Shaping an antibody against a DUF1659 domain-containing protein

A glutamine on a helix of the Alkalibacillus DUF1659 domain-containing protein offers its amide, both a hydrogen-bond donor and an acceptor, to the heavy chain of an antibody Fv. The site around it runs along that helix and into nearby loops and strands.

Target sequence: MAQKIDSQLQLIYQTGVDGEGNSVFKTQRYNNVKPEATNDQVMTVAQALSNLCDHALSEAVRQDDTLLVGDQN

Starting Fv: VH: QVQLVQSGAEVKKPGASVKVSCKASGYTFTKHTISWVRQAPGQGLEWMGWITPLSGFTSYNQKLQGRVTMTTDTSTSTAYMELRSLRSDDTAVYYCAREPISGSLALDYWGQGTLVTVSS VL: DIVMTQSPDSLAVSLGERATINCKSSQSLYIDLLDKNFLTWYQQKPGQPPKLLIYWASTRASGVPDRFSGSGSGTDFTLTISSLQAEDVAVYYCQSNASLPFTFGQGTKLEIK

In silico complex, binder last:
């Protein structure tokens, strides 16, 4: 049975527009996400963190490490 | 002063769509997420979803089964909520409301509400 | 979804007396990373939109009178009006902001006895 053992949250913010009109982005990473947290819980955290940093949230990405367990001999 | 002014009341038939507008003033529109909340007559409040104006990032209440689309026009500081395939139980007052930059996800300023009546 | 249950459904209190409204959630509203309980209280008067009273369970919003206070943590929360005024007649709602979708309690109607 596969089991999530680690989760990271990446928040991708739009921070502005450059001199050529292209969107400028910044990524912030958080490593202390409980693996058992649901995506709906993680999304509320992402929004709360976004509001605190005064940047517009563009994407929230959840990255999970999953332990794959095989038969032992 | 922060103000959210919504479009006027609408009467619709089942199966139609409605698009409610919410014009913001008194603050930097692109810095605050807008949520939509509805209230059926004599009933409580139901959160419908949010939109972040600059990026267009959205999240919708899945109970609405993909019938809702939220958009913004940053040039006019206006948020829009469209609800499709209307049913009689969609009769409600529809509110837009703003999130503060505090991280609480609370709604600190609300529009006056838009009554949408769905009847045959 | 997090189910929010308020008690009582309605309440009559004499002017100047204490009013207490309870809100219970089906799941903890505490978020470790932010060290906050994501519970919000709103006041709604007839014909008006809701008005923000309390966020993070106990933080009073700007312009809200001192007689309003919030307390509690985890799954059990309380809104207290220390000395009821005539203008406090309203329906009060709690809301969870701890998980999507955001959900509201059924409301508590407060009246003057």
């Amino acid at each position: 049975m596969a089991q999530k053992i680690d989760s990271q949250l990446q928040l991708i913010y739009q921070t502005g527009v450059d001199g050529e009109g292209n969107s400028v982005f910044k990524t912030q990473r958080y490593n202390n996400v409980k693996p058992e947290a649901t995506n709906d819980q993680v999304m509320t955290v992402a929004q709360a963190l976004s509001n605190l940093c005064d940047h517009a949230l563009s994407e929230a990405v959840r990255q999970d490490d999953t332990l794959l367990v095989g038969d032992q001999n | 002063q922060v103000q959210l002014v919504q479009s006027g009341a609408e009467v619709k038939k089942p199966g139609a769509s409605v698009k409610v507008s919410c014009k913001a003033s008194g603050y930097t529109f692109t810095k605050h997420t807008i949520s939509w909340v509805r209230q059926a007559p004599g009933q409580g409040l139901e959160w419908m979803g949010w939109i972040t104006p600059l990026s267009g990032f959205t999240s919708y209440n899945q109970k609405l089964q993909g019938r809702v689309t939220m958009t913004t026009d940053t040039s006019t500081s206006t948020a829009y909520m469209e609800l499709r395939s209307l049913r009689s139980d969609d009769t409600a007052v529809y509110y837009c409301a703003r999130e503060p930059i505090s991280g609480s996800l609370a709604l600190d300023y609300w529009g006056q509400g838009t009554l949408v009546t769905v009847s045959s | 979804d997090i189910v929010m249950t308020q008690s009582p459904d309605s309440l009559a209190v004499s002017l100047g007396e204490r009013a207490t409204i309870n809100c219970k959630s089906s799941q903890s509203l505490y978020i470790d990373l932010l060290d906050k309980n994501f519970l919000t209280w709103y006041q709604q008067k007839p014909g008006q939109p809701p008005k923000l009273l309390i966020y993070w369970a106990s933080t009073r919003a700007s312009g809200v009178p001192d007689r309003f206070s919030g307390s509690g943590s985890g799954t059990d929360f309380t809104l207290t009006i220390s000395s009821l005024q005539a203008e406090d007649v309203a329906v009060y709602y709690c809301q969870s902001n701890a998980s999507l979708p955001f959900t509201f309690g059924q409301g508590t109607k407060l009246e003057i006895k």

All structures and binding effects here are computed estimates, which only experiments could confirm. Binder residues carry VH or VL, and unprefixed residues belong to the target. Numbering is sequential along each chain and follows no antibody scheme.

At the start, VH T33 and VH E99 hydrogen-bond to that glutamine, Q47, and CDR-H2 lies against A56 through S58. VL covers the helix from D40 to A48, while salt bridges join VH K31 to D54 and VL D32 to K34. Each design is built on and compared with the baseline, the best design so far.

VH F57Y/E99I/I101G is expected to hurt and is dropped. Isoleucine cannot make the hydrogen bonds from VH 99 to Q47 and N51, and the tyrosine keeps M43 but loses L57. The D54 salt bridge also goes. Lost polar contacts are a plausible cause, though no substitution is isolated.

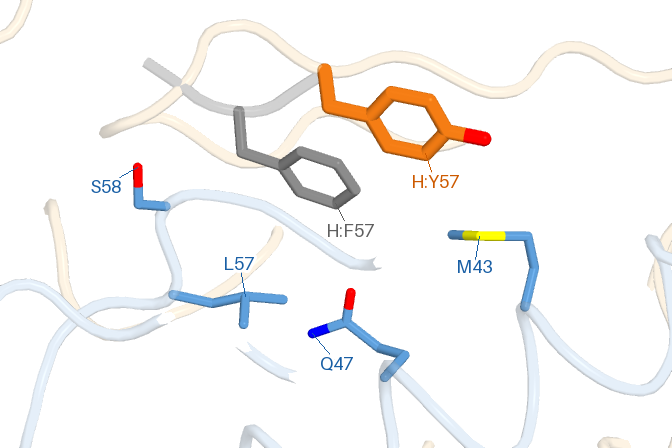
VH F57Y is shown with the old side chain gray, the new one orange, and target M43, Q47, L57 and S58 blue. These views use one predicted model apiece and draw its polar contacts as dashes; the text follows the consensus of the predictions, so the two can differ.

VH W50V is expected to make little difference, so the baseline stands. Packing on M43 and Q47 goes with the large ring, as do neighboring hydrogen bonds to Q47. New bonds from the CDR-H3 backbone to N51 may compensate.

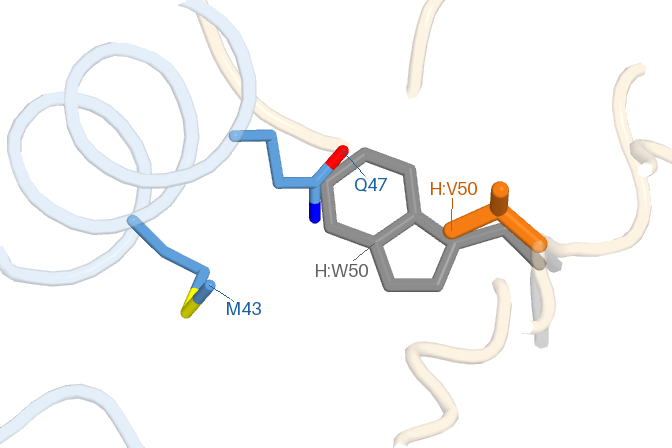
VH W50V appears beside M43 and Q47.

VH T33S/S55T/S102G is expected to help and becomes the baseline. VH S33 retains the bond to Q47. VH T55 keeps its bond to the L57 backbone and, with an extra methyl group, adds packing on A56 and L57. VH G102 gains a backbone bond with N51. Either gain could contribute.

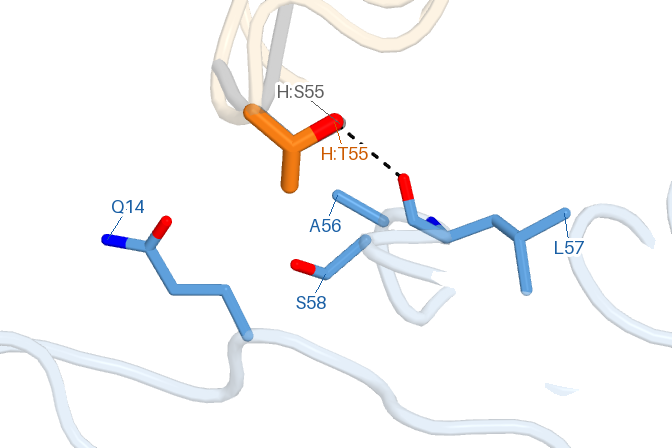
VH S55T is drawn with Q14, A56, L57 and S58.

Pairing VH E99Q with VL F102L is also expected to help, and both carry forward. The glutamine still bonds to Q47 and N51 and now packs on Q47, while the leucine largely lets go of T44. VH W50 gains a bond to Q47, and the VH S104 backbone one to N51. A neutral amide may be easier to bury here than a charge.

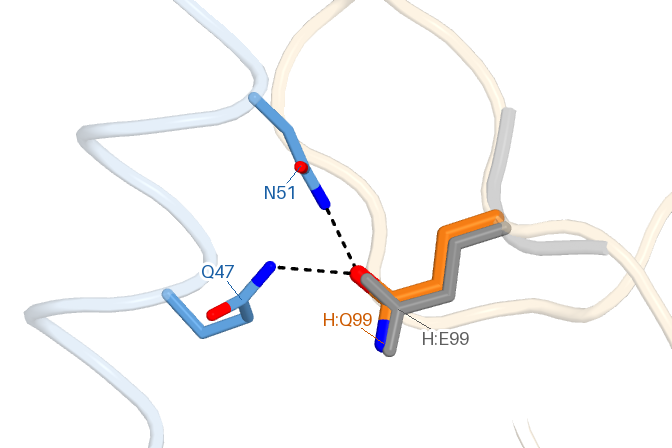
VH E99Q appears with Q47 and N51.

VH G103L with VL L100F is expected to hurt badly and is discarded. In the baseline, the glycine grazes A48, N51 and L52, and the leucine rests on D40, M43 and T44. Added bulk may crowd the helix, but this complex cannot be modelled reliably enough to tell.

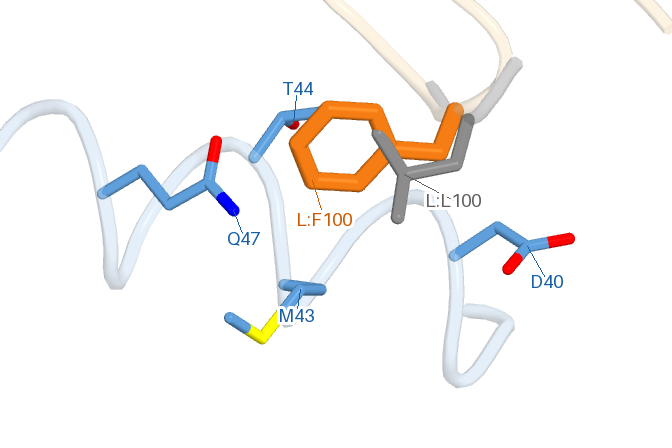
VL L100F is shown with D40, M43, T44 and Q47.

On its own, VL N97Q is expected to help, and it joins the baseline. A marginal contact with T44 becomes a hydrogen bond from the binder's backbone, so the longer side chain may act indirectly by adjusting CDR-L3.

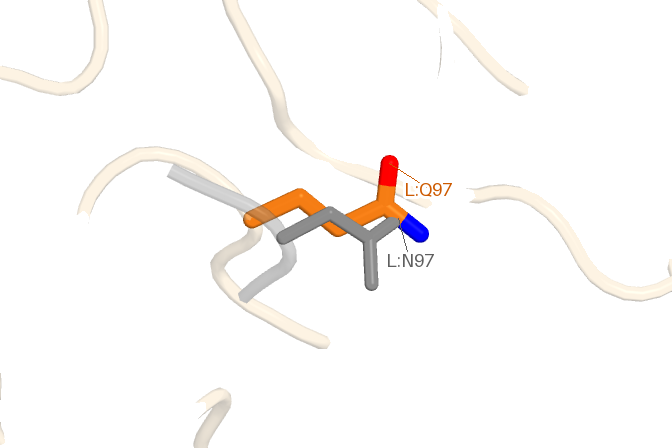
VL N97Q is shown with no target residue near enough to draw.

Combining VH T55S with VL L33R/L100I is expected to hurt, and none is kept. The serine gives up packing on A56 and L57, and the isoleucine loses T44. The arginine trades packing on N32 for a bond to the N31 backbone. Lost packing may outweigh that bond.

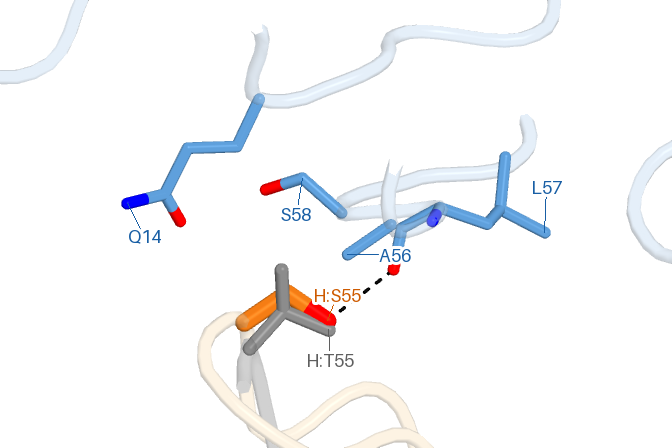
VH T55S is drawn beside Q14, A56, L57 and S58.

VH G103M alone is expected to hurt severely, so glycine stays. Its backbone bond with A48 disappears, methionine finds no stable contact, and VH Q99 loses its bonds to Q47 and N51. CDR-H3 probably approaches the helix too closely here to fit a large side chain.

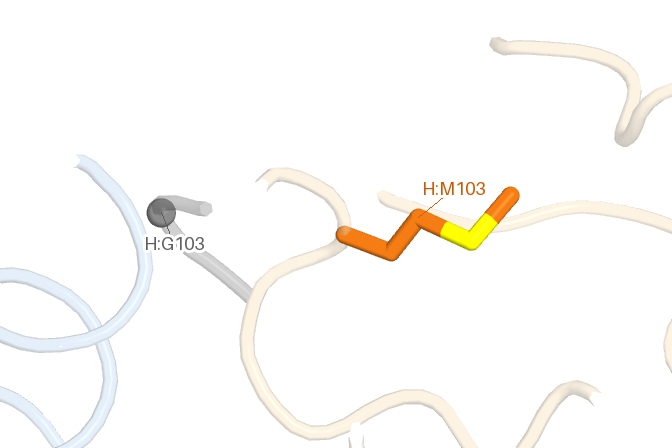
VH G103M is shown with the old binder laid onto the new pose and no target residue near enough to draw.

VH S104Y with VL F38D/S99E is expected to hurt greatly and is set aside. The original residues bond to N51, pack on A48 and pack on Q41, respectively. No trustworthy binding arrangement emerges for the replacements, so contacts cannot explain the result.

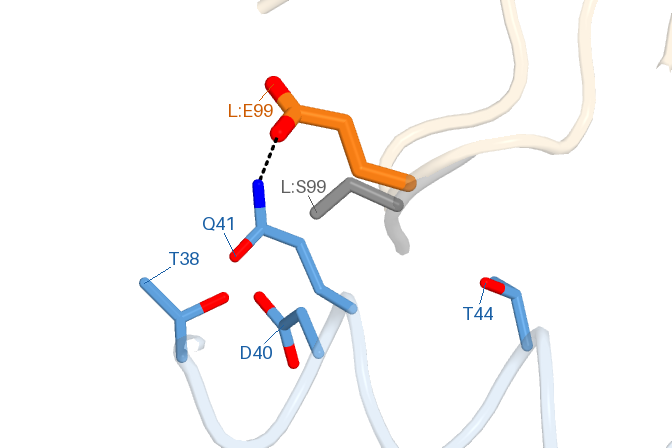
VL S99E appears with T38, D40, Q41 and T44.

Together, VH Q99P and VL S99N are expected to hurt, leaving the baseline unchanged. The asparagine adds bonds to T38 and the Q41 backbone. Proline, however, cannot replace the bonds to Q47 and N51, and VH S33 loses its bond to Q47 too. These central bonds seem to matter more than the peripheral gains.

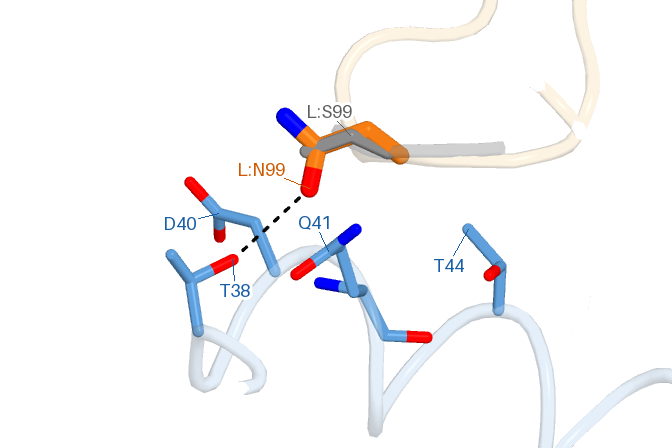
VL S99N is drawn with T38, D40, Q41 and T44.

VH I101K/G102S with VL A98G is expected to help and makes a new baseline. Where isoleucine only brushes N51, the long lysine packs on it and bonds to the C53 backbone. The restored VH S102 makes only faint contact, and VL G98 gives up a backbone bond to T44. The lysine's contacts offer a possible explanation, but it is not tested alone.

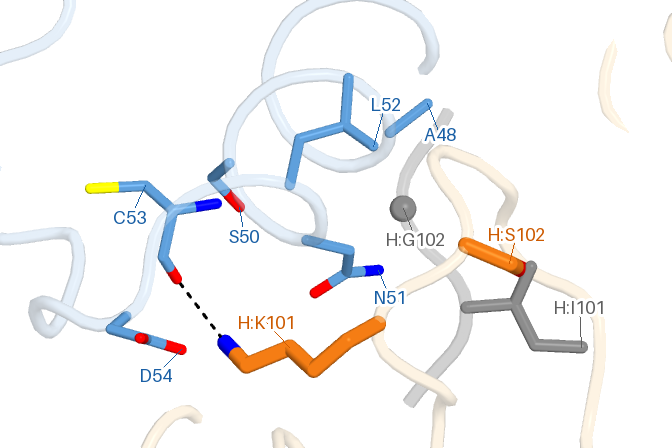
VH I101K/G102S is shown with A48 and S50 through D54.

VL L34K/F38P/G98T is expected to hurt and is not adopted. Lysine and proline lose the packing on L49 and A48, respectively. Threonine gains a backbone bond to T44 as VL Q97 loses its own. This nonpolar patch of helix probably prefers the original leucine and phenylalanine.

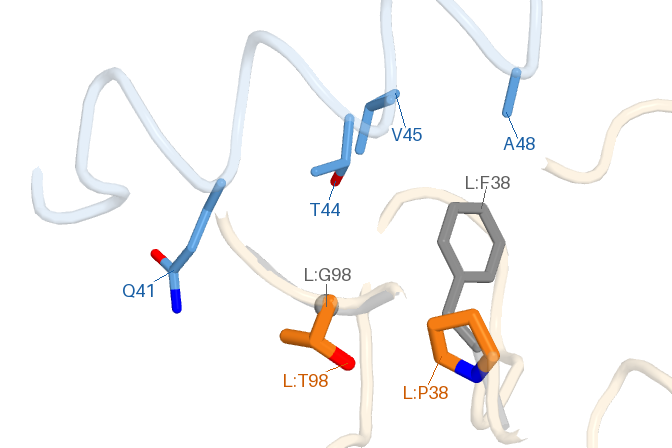
VL F38P/G98T appears with Q41, T44, V45 and A48.

For VH S102A, the expected effect is neutral, and serine remains. Both residues only skim N51 and L52, suggesting that the hydroxyl contributes little.

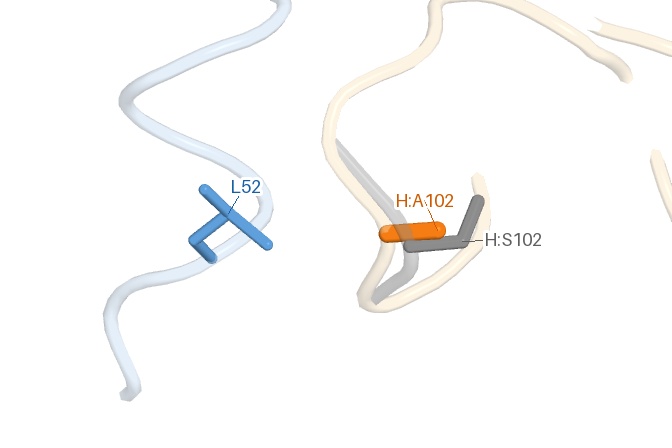
VH S102A is drawn beside L52.

VH T30S/P100G with VL G98S is expected to neither help nor hurt, so the baseline holds. Both VH positions stay in faint contact with the target. VL S98 adds a backbone bond to T44 and VH K31 regains its salt bridge to D54, yet these contacts bring no clear net benefit.

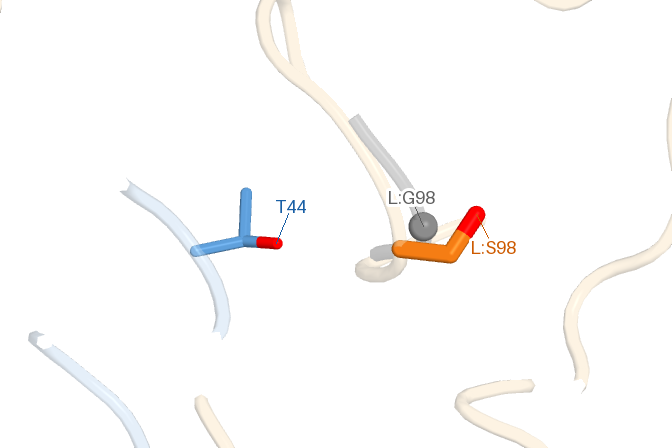
VL G98S is shown beside T44.

VH T52L/T55F with VL G98I is expected to hurt substantially and is rejected. Phenylalanine lacks the hydroxyl that bonds to the L57 backbone, and the leucine packs on L57 in place of A56. VH W50 loses its Q47 bond, VH L54 loses Q14, and VH F57 loses M43. Bulk may displace CDR-H2, outweighing the backbone bond from VL I98 to T44.

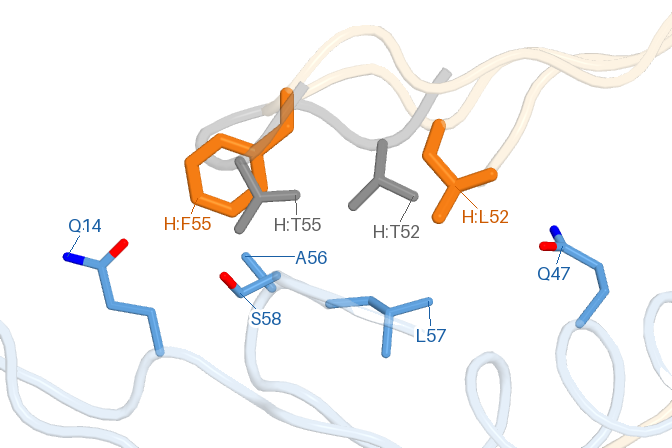
VH T52L/T55F appears with Q14, Q47, A56, L57 and S58.

Joining VH S33D to VL I31Y/D32I is expected to hurt, and the baseline stays. The aspartate still bonds to Q47 and the tyrosine still packs on V45, but isoleucine cannot form the salt bridge to K34. Losing that charge pair may account for part of the cost.

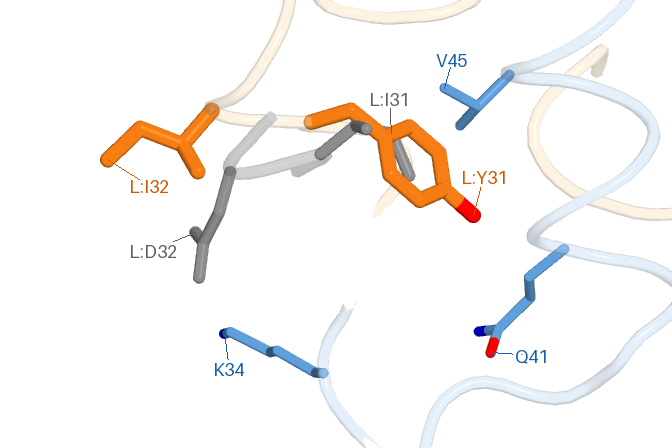
VL I31Y/D32I is drawn with K34, Q41 and V45.

VH S102L/G103I with VL G98N is expected to hurt sharply and is dropped. The leucine gains a backbone bond with N51 and packing on L52, and the asparagine a backbone bond to T44. However, the isoleucine makes no lasting contact, and VH W50 loses its Q47 bond. The result again fits crowding at VH 103.

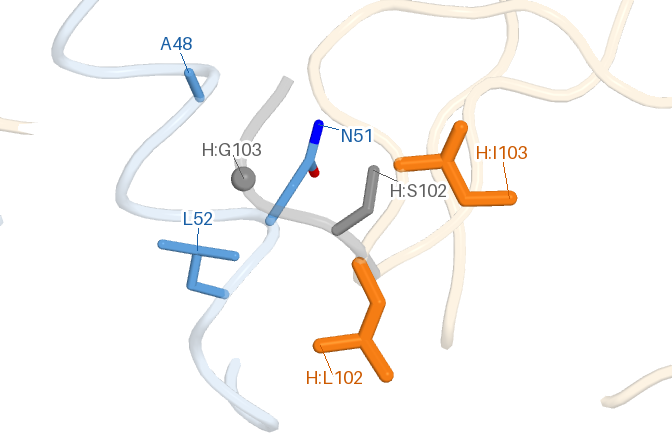
VH S102L/G103I is shown with A48, N51 and L52.

VH P53Y with VL L34T/S99A is expected to hurt and is not retained. Tyrosine adds packing on A56 and alanine on D40, while the shorter threonine largely loses L49. Uncovering L49 may matter, but these mixed changes do not settle the cause.

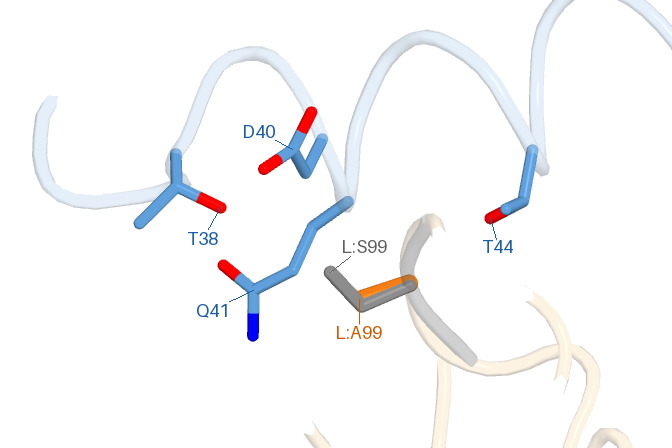
VL S99A appears beside T38, D40, Q41 and T44.

The best design carries VH T33S/S55T/E99Q/I101K and VL N97Q/A98G/F102L, which together are expected to help greatly relative to the start.

Final Fv: VH: QVQLVQSGAEVKKPGASVKVSCKASGYTFTKHSISWVRQAPGQGLEWMGWITPLTGFTSYNQKLQGRVTMTTDTSTSTAYMELRSLRSDDTAVYYCARQPKSGSLALDYWGQGTLVTVSS VL: DIVMTQSPDSLAVSLGERATINCKSSQSLYIDLLDKNFLTWYQQKPGQPPKLLIYWASTRASGVPDRFSGSGSGTDFTLTISSLQAEDVAVYYCQSQGSLPLTFGQGTKLEIK

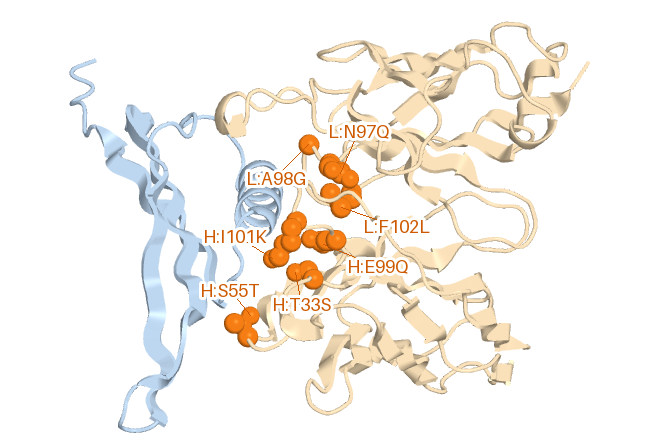
The final complex shows the target in pale blue, the binder in pale orange, and side chains that differ from the start as orange spheres.

The predictions favor a binder that meets Q47 and N51 with hydrogen-bonding partners: a small hydroxyl at VH 33, glutamine at VH 99 and the CDR-H3 backbone, with lysine at VH 101 reaching on to C53. They favor glycine at VH 103 beside the helix, and compact threonines at VH 52 and VH 55 against A56 through S58. On VL, they favor hydrophobic side chains at VL 34, VL 38 and VL 100, an acid at VL 32 facing K34, and glutamine at VL 97 near T44. VH 102 appears to accept various small residues. The changes they disfavor are bulk at VH 103 or at the CDR-H2 threonines, nonpolar residues at VH 99, and giving up packing along the helix for scattered new contacts.